The target is a ribosomal protein eL8/eL30/eS12/Gadd45 domain-containing protein from a Clostridiales bacterium.

Target sequence: MEKQTENSRLLLTLGLAARAGALIYGTDMVCAALRRAKGAPLLVIEASDTSANTRKKLTDKCRHYKVRHIVVPHSMAALGRALGKGALAAVGIVDREFCRAVEKQLDGWRDSDEG

Starting minibinder sequence: DEEEEEEEEEEEDEDMTLEELIERFLRRMIHFITIMYEFVVMFLENVAEALNNGASPEDIIEIALLYFDLGFDLAGNFFESFEELLEKIMEKLQ

Structure prediction before any mutation:
Amino acid sequence: MEKQTENSRLLLTLGLAARAGALIYGTDMVCAALRRAKGAPLLVIEASDTSANTRKKLTDKCRHYKVRHIVVPHSMAALGRALGKGALAAVGIVDREFCRAVEKQLDGWRDSDEG
Amino acid sequence: DEEEEEEEEEEEDEDMTLEELIERFLRRMIHFITIMYEFVVMFLENVAEALNNGASPEDIIEIALLYFDLGFDLAGNFFESFEELLEKIMEKLQ
């Protein structure tokens, strides 16, 4: 089993967001929340090993509601464990500041330079 | 194509009253303080777990650097949010 120290920063951010009450958990709850007028997810995070049906459902819903959707290199088990839950296919981030923090970390994966 | 749904209660911050903007600012500030508390708790828990698993001093420093970097990023996002709300409040006070 490999350790992914680089990826621990994303899971740490999500863990803090969970403690702050800033997440919606699970594919069905995320999809339902996308319809909200207030408190809808601003960013949807999906695990790497979800089924094709789950991937298509989330992709279609996020595209329809114009919400950014990112597949992260963490299994459903790893994502669930980091958040104190069972295996999770997806989470929605409903807090703007956490959403920006997660997006910045993904930009860091693309070898952004720090000046 | 569907005459199904419409957005009934979606409002932009521009339509908020002065009192609503001030309330949002204060709630956001309380939220930020709560997050900083949880941040410290998570840090201490992760350090304790690492020590229990035999972490070296170098490992502990890496944990601290990760938390420090996350903390600055997140606090910066909140400060930008505070600035935006204050600008809207100032516009209402013209």
């Amino acid at each position: 089993m490999e350790k992914q120290t680089e990826n621990s920063r994303l899971l740490l951010t999500l863990g803090l967001a969970a403690r702050a009450g800033a997440l919606i958990y699970g594919t069905d709850m995320v999809c339902a929340a996308l319809r909200r007028a207030k408190g809808a997810p601003l960013l949807v995070i999906e695990a790497s090993d979800t089924s094709a049906n789950t991937r298509k459902k989330l992709t279609d819903k996020c595209r329809h509601y114009k919400v950014r959707h990112i597949v992260v290199p963490h299994s459903m088990a790893a994502l669930g464990r980091a958040l104190g839950k069972g295996a999770l296919a997806a989470v929605g981030i409903v807090d703007r500041e956490f959403c920006r923090a997660v997006e910045k970390q993904l930009d860091g994966w693309r070898d952004s330079d720090e000046g | 194509d569907e005459e199904e749904e419409e957005e009934e209660e979606e409002e932009e911050d521009e339509d908020m009253t002065l009192e609503e903007l001030i309330e949002r600012f204060l709630r956001r500030m309380i939220h930020f303080i709560t997050i900083m508390y949880e941040f410290v708790v998570m840090f201490l828990e992760n350090v304790a777990e690492a020590l229990n698993n035999g972490a070296s001093p170098e490992d502990i420093i890496e944990i601290a650097l990760l938390y420090f970097d996350l903390g600055f990023d997140l606090a910066g996002n909140f400060f930008e949010s505070f600035e935006e709300l204050l600008e809207k409040i100032m516009e209402k006070l013209q």

Every gain, loss or neutral result described here, like every structure, is computed rather than measured.

The first step makes four changes to the binder: H31K, M42Y, L74N and N77Q. On its second helix, His31 hydrogen bonds to target Asp95, and Met42 lies against target Leu12, Gly15, Leu16 and Arg19. On its third helix, Leu74 touches target Glu97 and Phe98, and Asn77 hydrogen bonds to that glutamate's backbone. Predicted binding is greatly reduced. The model cannot place this variant reliably, so there are no contacts to show which change does the harm. The starting design remains the parent, the best design so far and the one on which the next changes are made.

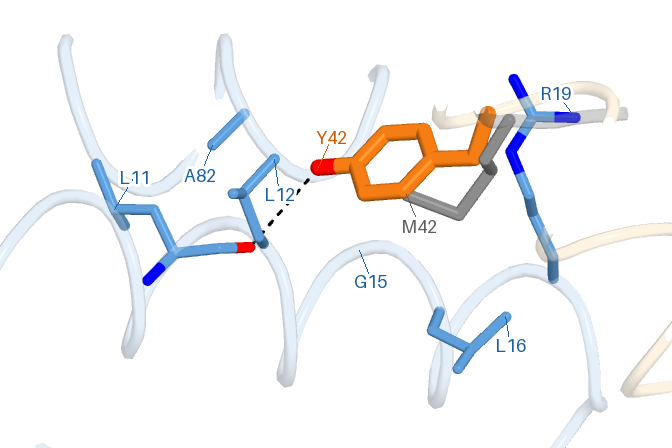
M42Y is shown near target Leu12, Gly15, Leu16 and Arg19, with the old side chain in gray, the new one in orange and the target's residues in blue. Only one of the repeated predictions is pictured each time, with dashes for its possible hydrogen bonds; the discussion ignores those that don't recur across predictions.

Next come M42W, at the same methionine, and S81K, at a third-helix serine that hydrogen bonds to target Glu97. The pair underperforms in silico. The tryptophan keeps target Leu12 and Leu16 but loses Gly15 and Arg19, while the lysine puts a positive charge near target Arg96. A rigid indole may follow this surface less well than methionine does, though the two changes are not separated.

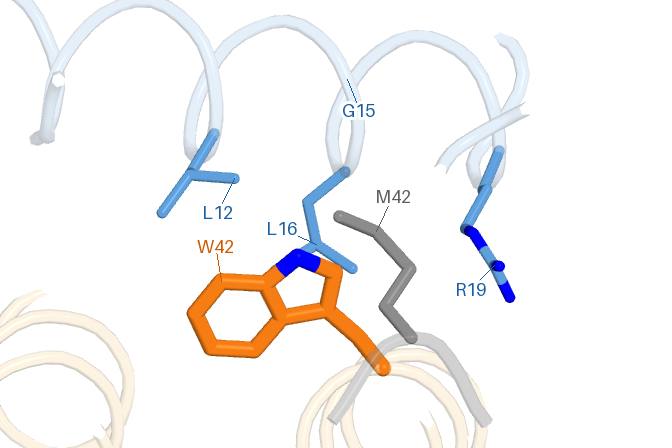
M42W is shown with target Leu12, Gly15, Leu16 and Arg19.

E45D shortens a second-helix glutamate that forms a salt bridge with target Arg19, and F78M replaces a third-helix ring resting on target Glu97. This variant comes out behind in the prediction. Both new residues keep those contacts, but binder Arg28 loses its salt bridge to target Glu97, so the cost may be indirect.

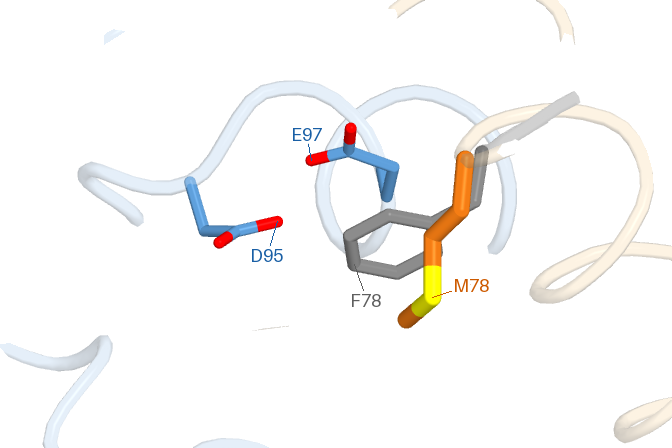
F78M is shown beside target Asp95 and Glu97.

The following step combines E9G, E38Y, L70F and D73Q. Binder Glu9, on the first helix, has no lasting contact with the target, while Glu38, on the second, pairs with target Arg19. On the third, Leu70 touches target Leu12 and Thr13, and Asp73 bridges target Arg9 and Lys104. The result is less likely to bind, by the model. The tyrosine lies on target Arg19 and Ala20, the phenylalanine adds target Leu16, and the glutamine touches target Lys104 and hydrogen bonds to Gln105. The added packing perhaps fails to repay the lost salt bridges.

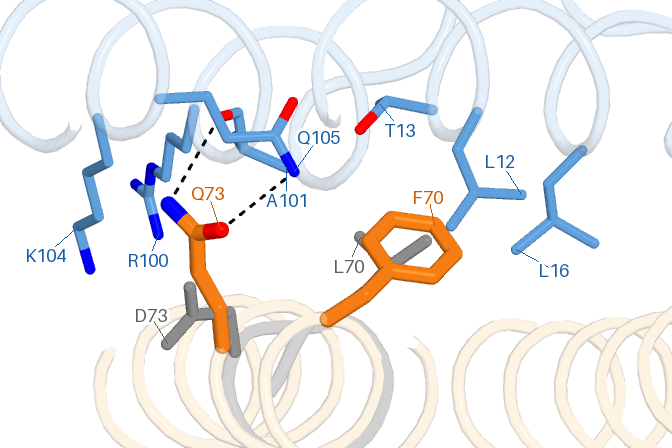
L70F and D73Q are shown with target residues including Leu12, Thr13, Leu16, Lys104 and Gln105.

N77I, on its own, replaces the asparagine that touches target Glu97 and bonds to its backbone. Predicted binding is improved, and this design becomes the parent. The isoleucine gives up the hydrogen bond but lies across target Glu97, Arg100 and Ala101. Long charged side chains have nonpolar stems, and together with the alanine methyl these probably make a good seat for a hydrophobic residue.

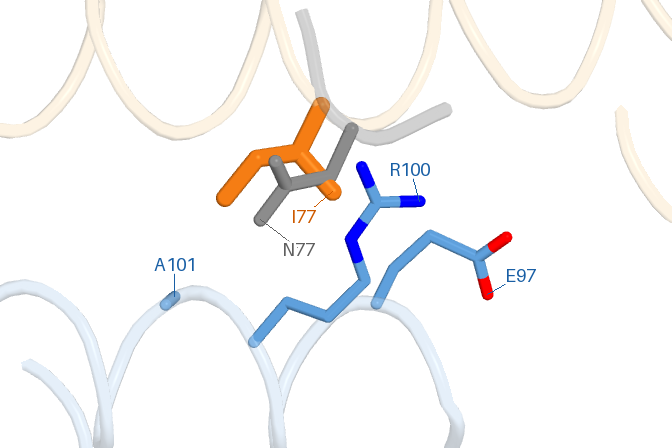
N77I is shown against target Glu97, Arg100 and Ala101.

In this parent, third-helix Leu66 contacts target Arg9 and Leu12, and binder Ser81 hydrogen bonds to target Arg96 and Glu97. Changing both, with L66H and S81D, is predicted to be strongly deleterious. The histidine only grazes target Gln4, Thr5, Ser8 and Leu12. The aspartate gains salt bridges to target Arg96 and Arg100 but sits near the negative Glu97. Lost hydrophobic packing, charge repulsion or both could be responsible.

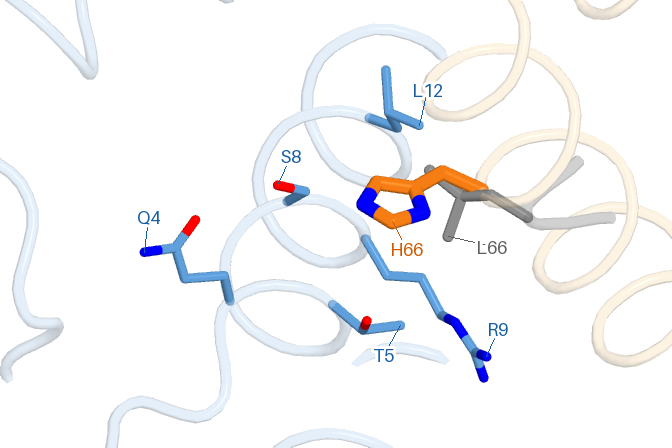
L66H is shown near target Gln4, Thr5, Ser8, Arg9 and Leu12.

E38V, F39M, L70E and F78K then arrive together. On the binder's second helix, Glu38 touches target Arg19 and Phe39 touches target Leu16; on its third, Leu70 covers target Leu12 and Thr13, and Phe78 meets target Glu97. The variant falls far behind in the prediction, with no dependable binding geometry. Burying a carboxylate at position 70 is a plausible cause, but the other changes may contribute.

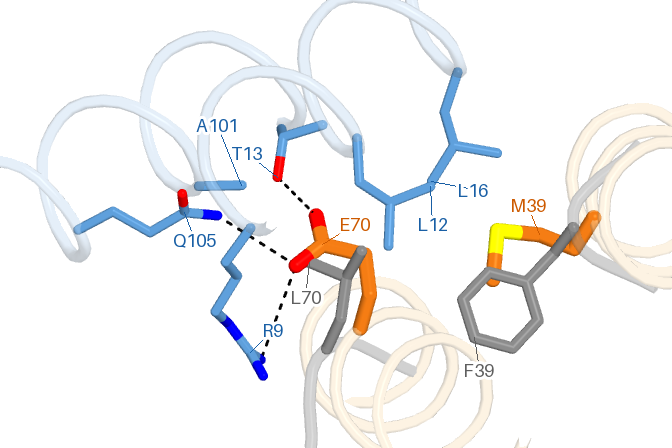
L70E and F39M are shown with target residues including Arg9, Leu12, Thr13 and Leu16.

Another step tries I35L, D73I, L74V and S81L. Second-helix Ile35 sits on target Leu16 and Phe98, and binder Leu74 shares that phenylalanine. Binder Asp73 pairs with target Arg9 and Lys104, and binder Ser81 bonds to target Arg96 and Glu97. By the model, this design is much less likely to bind. Its position on the target is uncertain, so one can only suspect that reshaping the hydrophobic contacts while removing polar ones is too disruptive.

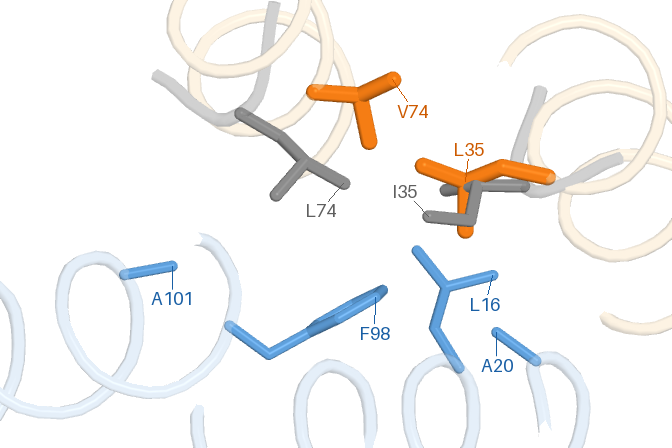
I35L and L74V are shown with target Leu16, Ala20, Phe98 and Ala101.

The next set is E38R, L66E, D69A and L74F. In the parent, Glu38 rests on target Arg19, Leu66 on target Arg9 and Leu12, and Leu74 on target Phe98, while third-helix Asp69 forms a salt bridge with target Arg9. The combination underperforms badly in silico. The arginine reaches target Ala20 and the backbone of Arg19, and the phenylalanine spreads over target Thr13, Leu16, Phe98 and Ala101. However, the glutamate trades target Arg9 for a hydrogen bond to Ser8, and the alanine hardly reaches Arg9. Loosening the hold on that arginine may outweigh the new contacts.

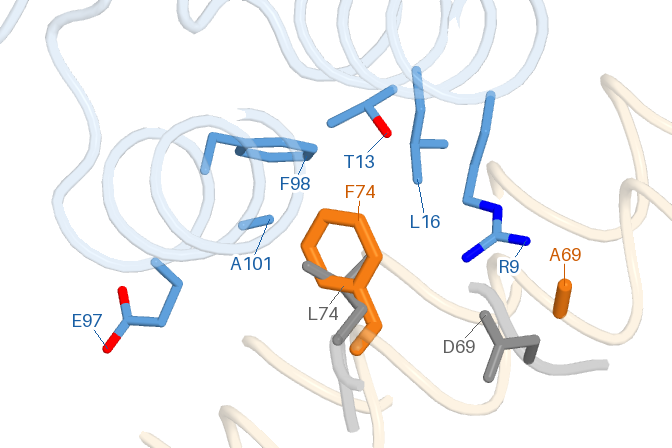
L74F and D69A are shown with target residues including Arg9, Thr13, Leu16, Phe98 and Ala101.

M42F and D69G replace the methionine lying between target Leu12 and Arg19 and the aspartate paired with target Arg9. Predicted binding is reduced. The phenylalanine keeps all the methionine's partners, and binder Ile77 picks up target Lys104, but the glycine offers target Arg9 only a backbone hydrogen bond. The missing salt bridge and glycine's poor helix propensity are reasonable suspects, as is the stiffer ring at position 42.

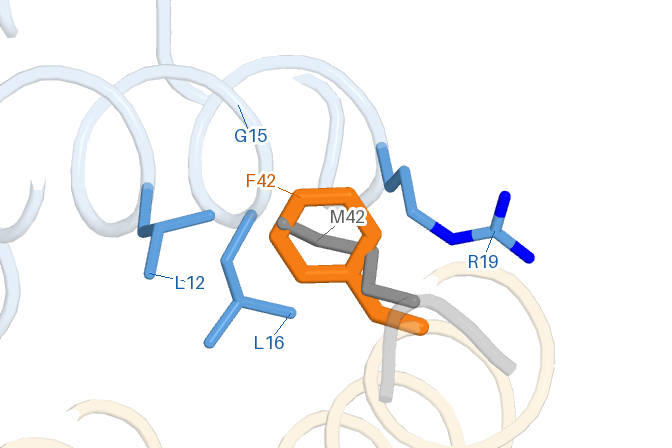
M42F is shown against target Leu12, Gly15, Leu16 and Arg19.

E11V changes a first-helix residue with no persistent target contact, and L70I changes the leucine on target Leu12 and Thr13. The pair is predicted to be neutral and is not kept. The isoleucine holds target Leu12 and exchanges Thr13 for Arg9, suggesting that a similar aliphatic side chain can serve here.

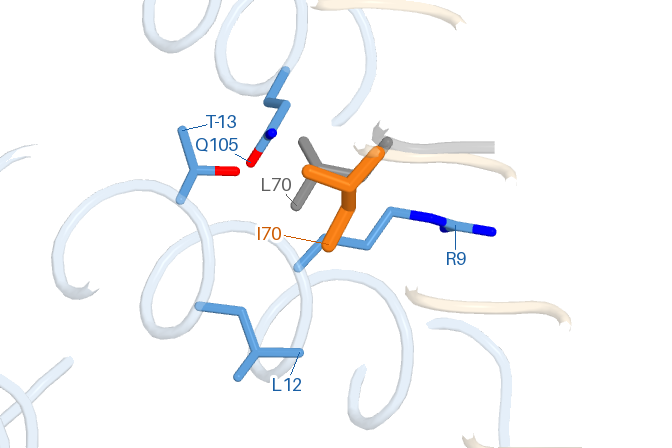
L70I is shown with target Arg9, Leu12, Thr13 and Gln105.

F78Q alone replaces the ring that lies on target Glu97. It comes out behind the parent in the prediction. The glutamine touches the same residue, so the contacts alone do not explain the loss. Since methionine here also belongs to a losing variant, a broad aromatic face may cover the glutamate's stem better, or better support the binder's own fold.

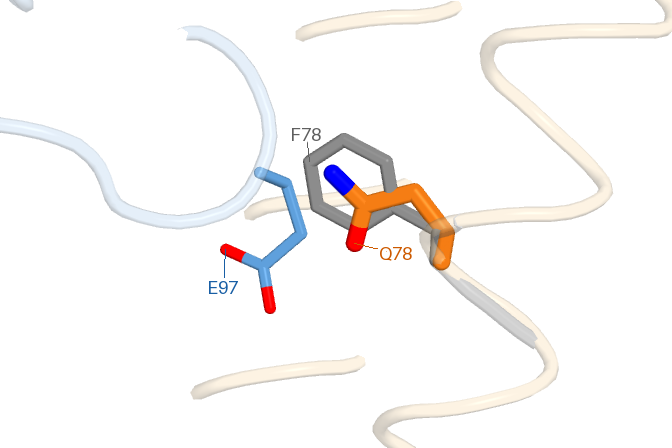
F78Q is shown next to target Glu97.

E9L and E38L exchange two binder glutamates for leucines, the first away from the interface and the second resting on target Arg19, with no salt bridge in this parent. The variant outperforms in silico, and both changes are carried forward. Binder Leu38 covers target Arg19 and Ala20, while binder Leu9 still makes no stable contact. Nonpolar packing at position 38 is the likelier explanation, although it is not isolated. Tyrosine and arginine reach the same target residues in losing variants, where other changes cloud the comparison.

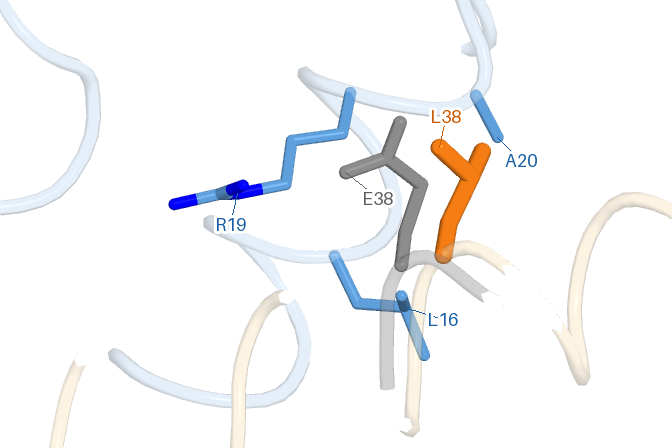
E38L is shown with target Leu16, Arg19 and Ala20.

L44K puts a charge at a second-helix position that makes no regular contact with the target. Predicted binding is essentially unchanged, and the parent stays. The lysine finds no target partner either, which probably explains the indifference.

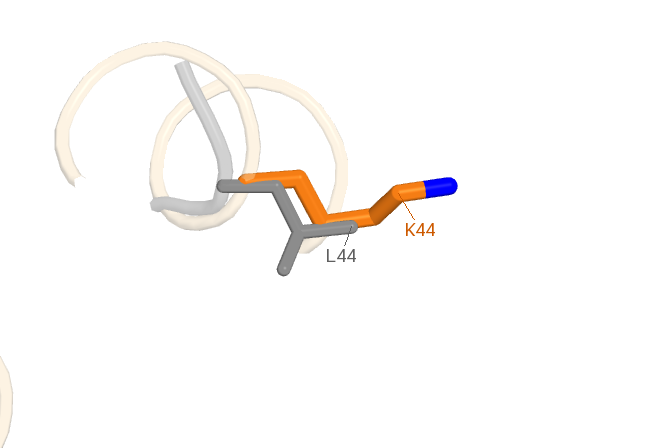
L44K is shown on the binder, with no target residue near enough to draw.

F39Y adds a hydroxyl to the ring that touches target Leu16. The change is predicted to be neutral and is not retained. The tyrosine keeps that contact, and binder Leu74 gains one with target Phe98, but the links from binder Ser81 to target Glu97 and from binder Glu84 to target Arg96 disappear. These shifts may roughly cancel.

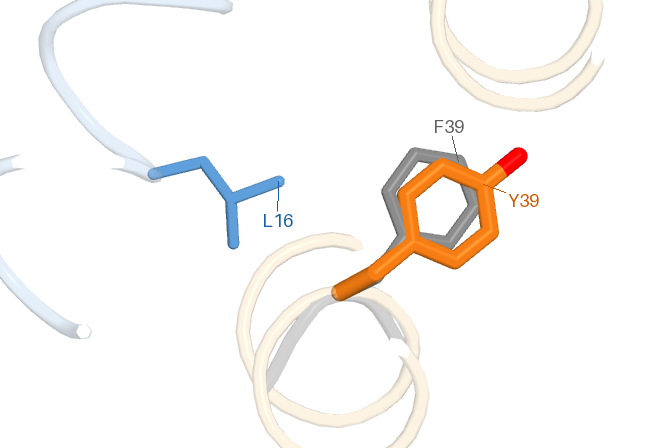
F39Y is shown beside target Leu16.

L74A trims a leucine that, in the current parent, only brushes target Leu16 and Ala101. Predicted binding is sharply reduced. The alanine has no consistent target contact, yet the loss is larger than such light contacts would suggest. The leucine probably fills space between the binder's helices and the target's hydrophobic patch, where a methyl group would leave a cavity.

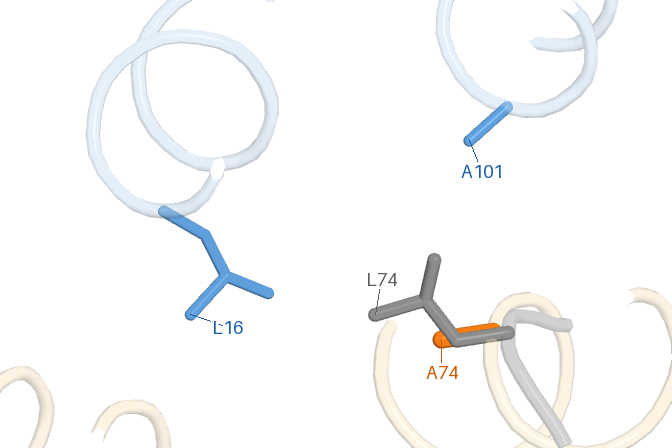
L74A is shown near target Leu16 and Ala101.

H31M, F39I, E62R and L66F follow as a group. Binder His31 bonds to target Asp95, Phe39 touches target Leu16, third-helix Glu62 has no settled partner, and Leu66 lies on target Ser8, Arg9 and Leu12. The design is far less likely to bind, by the model. The methionine contacts target Asp95 and Phe98 without the hydrogen bond, the isoleucine keeps target Leu16, and the phenylalanine meets target Thr5, Arg9 and Leu12. The arginine stays unengaged. Elsewhere, binder Asp69 gains a backbone hydrogen bond with target Arg9, but binder Leu38 loses target Ala20 and binder Glu45 loses its salt bridge to target Arg19, hinting that the second helix sits less well.

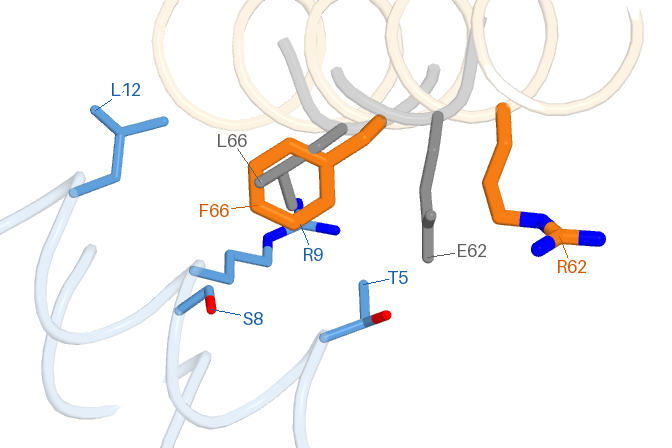
L66F and E62R are shown with target Thr5, Ser8, Arg9 and Leu12.

A further step makes E2D, I35V, D69E and S81R. Binder Glu2, on the first helix, is away from the interface, Ile35 rests on target Leu16 and Phe98, Asp69 pairs with target Arg9, and Ser81 bonds to target Glu97. The set is predicted to be beneficial, and all four changes are kept. The aspartate remains unengaged, and the valine and glutamate preserve their predecessors' contacts. The arginine lies along target Arg96 and Glu97, and binder Arg28 gains a salt bridge to target Asp95. That added packing and pairing may outweigh the like charge near target Arg96, though no single change can take the credit.

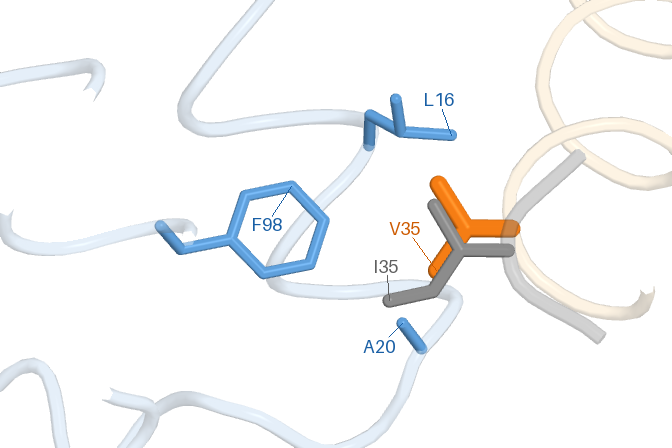
I35V is shown with target Leu16, Ala20 and Phe98.

This design is the best of the run. It carries E2D, E9L, I35V, E38L, D69E, N77I and S81R, and comes out far ahead of the start in the prediction, with a confidently modelled interface.

Final sequence: DDEEEEEELEEEDEDMTLEELIERFLRRMIHFITVMYLFVVMFLENVAEALNNGASPEDIIEIALLYFELGFDLAGIFFERFEELLEKIMEKLQ

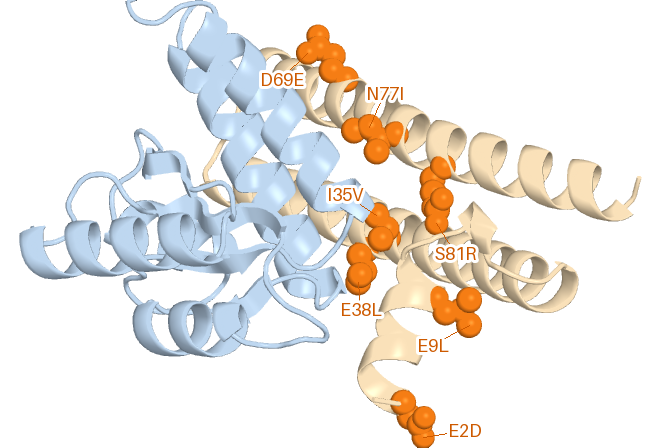
The whole final complex is shown with the target in pale blue, the binder in pale orange and the side chains that differ from the start as orange spheres.

For this target, the predictions favor two binder helices that cover the hydrophobic patch around target Leu12, Leu16 and Phe98. The binder does this with a branched aliphatic residue at 35, phenylalanine or tyrosine at 39, methionine at 42, leucine at 66, tyrosine at 67, leucine or isoleucine at 70, and leucine at 74. Nonpolar side chains also appear to suit the stems of the target's charged residues. Single changes support isoleucine over asparagine at 77 and phenylalanine over glutamine at 78, while the case for leucine at 38 is less direct.

Around that patch, the favored design matches the target's charges. Binder Glu45 meets target Arg19, binder Glu69 and Asp73 meet target Arg9, and binder Glu80 and Glu84 meet target Arg100 and Arg96. Binder Arg28 and His31 engage target Asp95, and binder Arg28 and Arg81 reach target Glu97. The clearest thing to avoid is cutting position 74 down to alanine. With less certainty, because those changes come in groups, the predictions also disfavor aromatic rings at 42, polar or charged residues at 66 and 70, and removal of the acids at 69 and 73.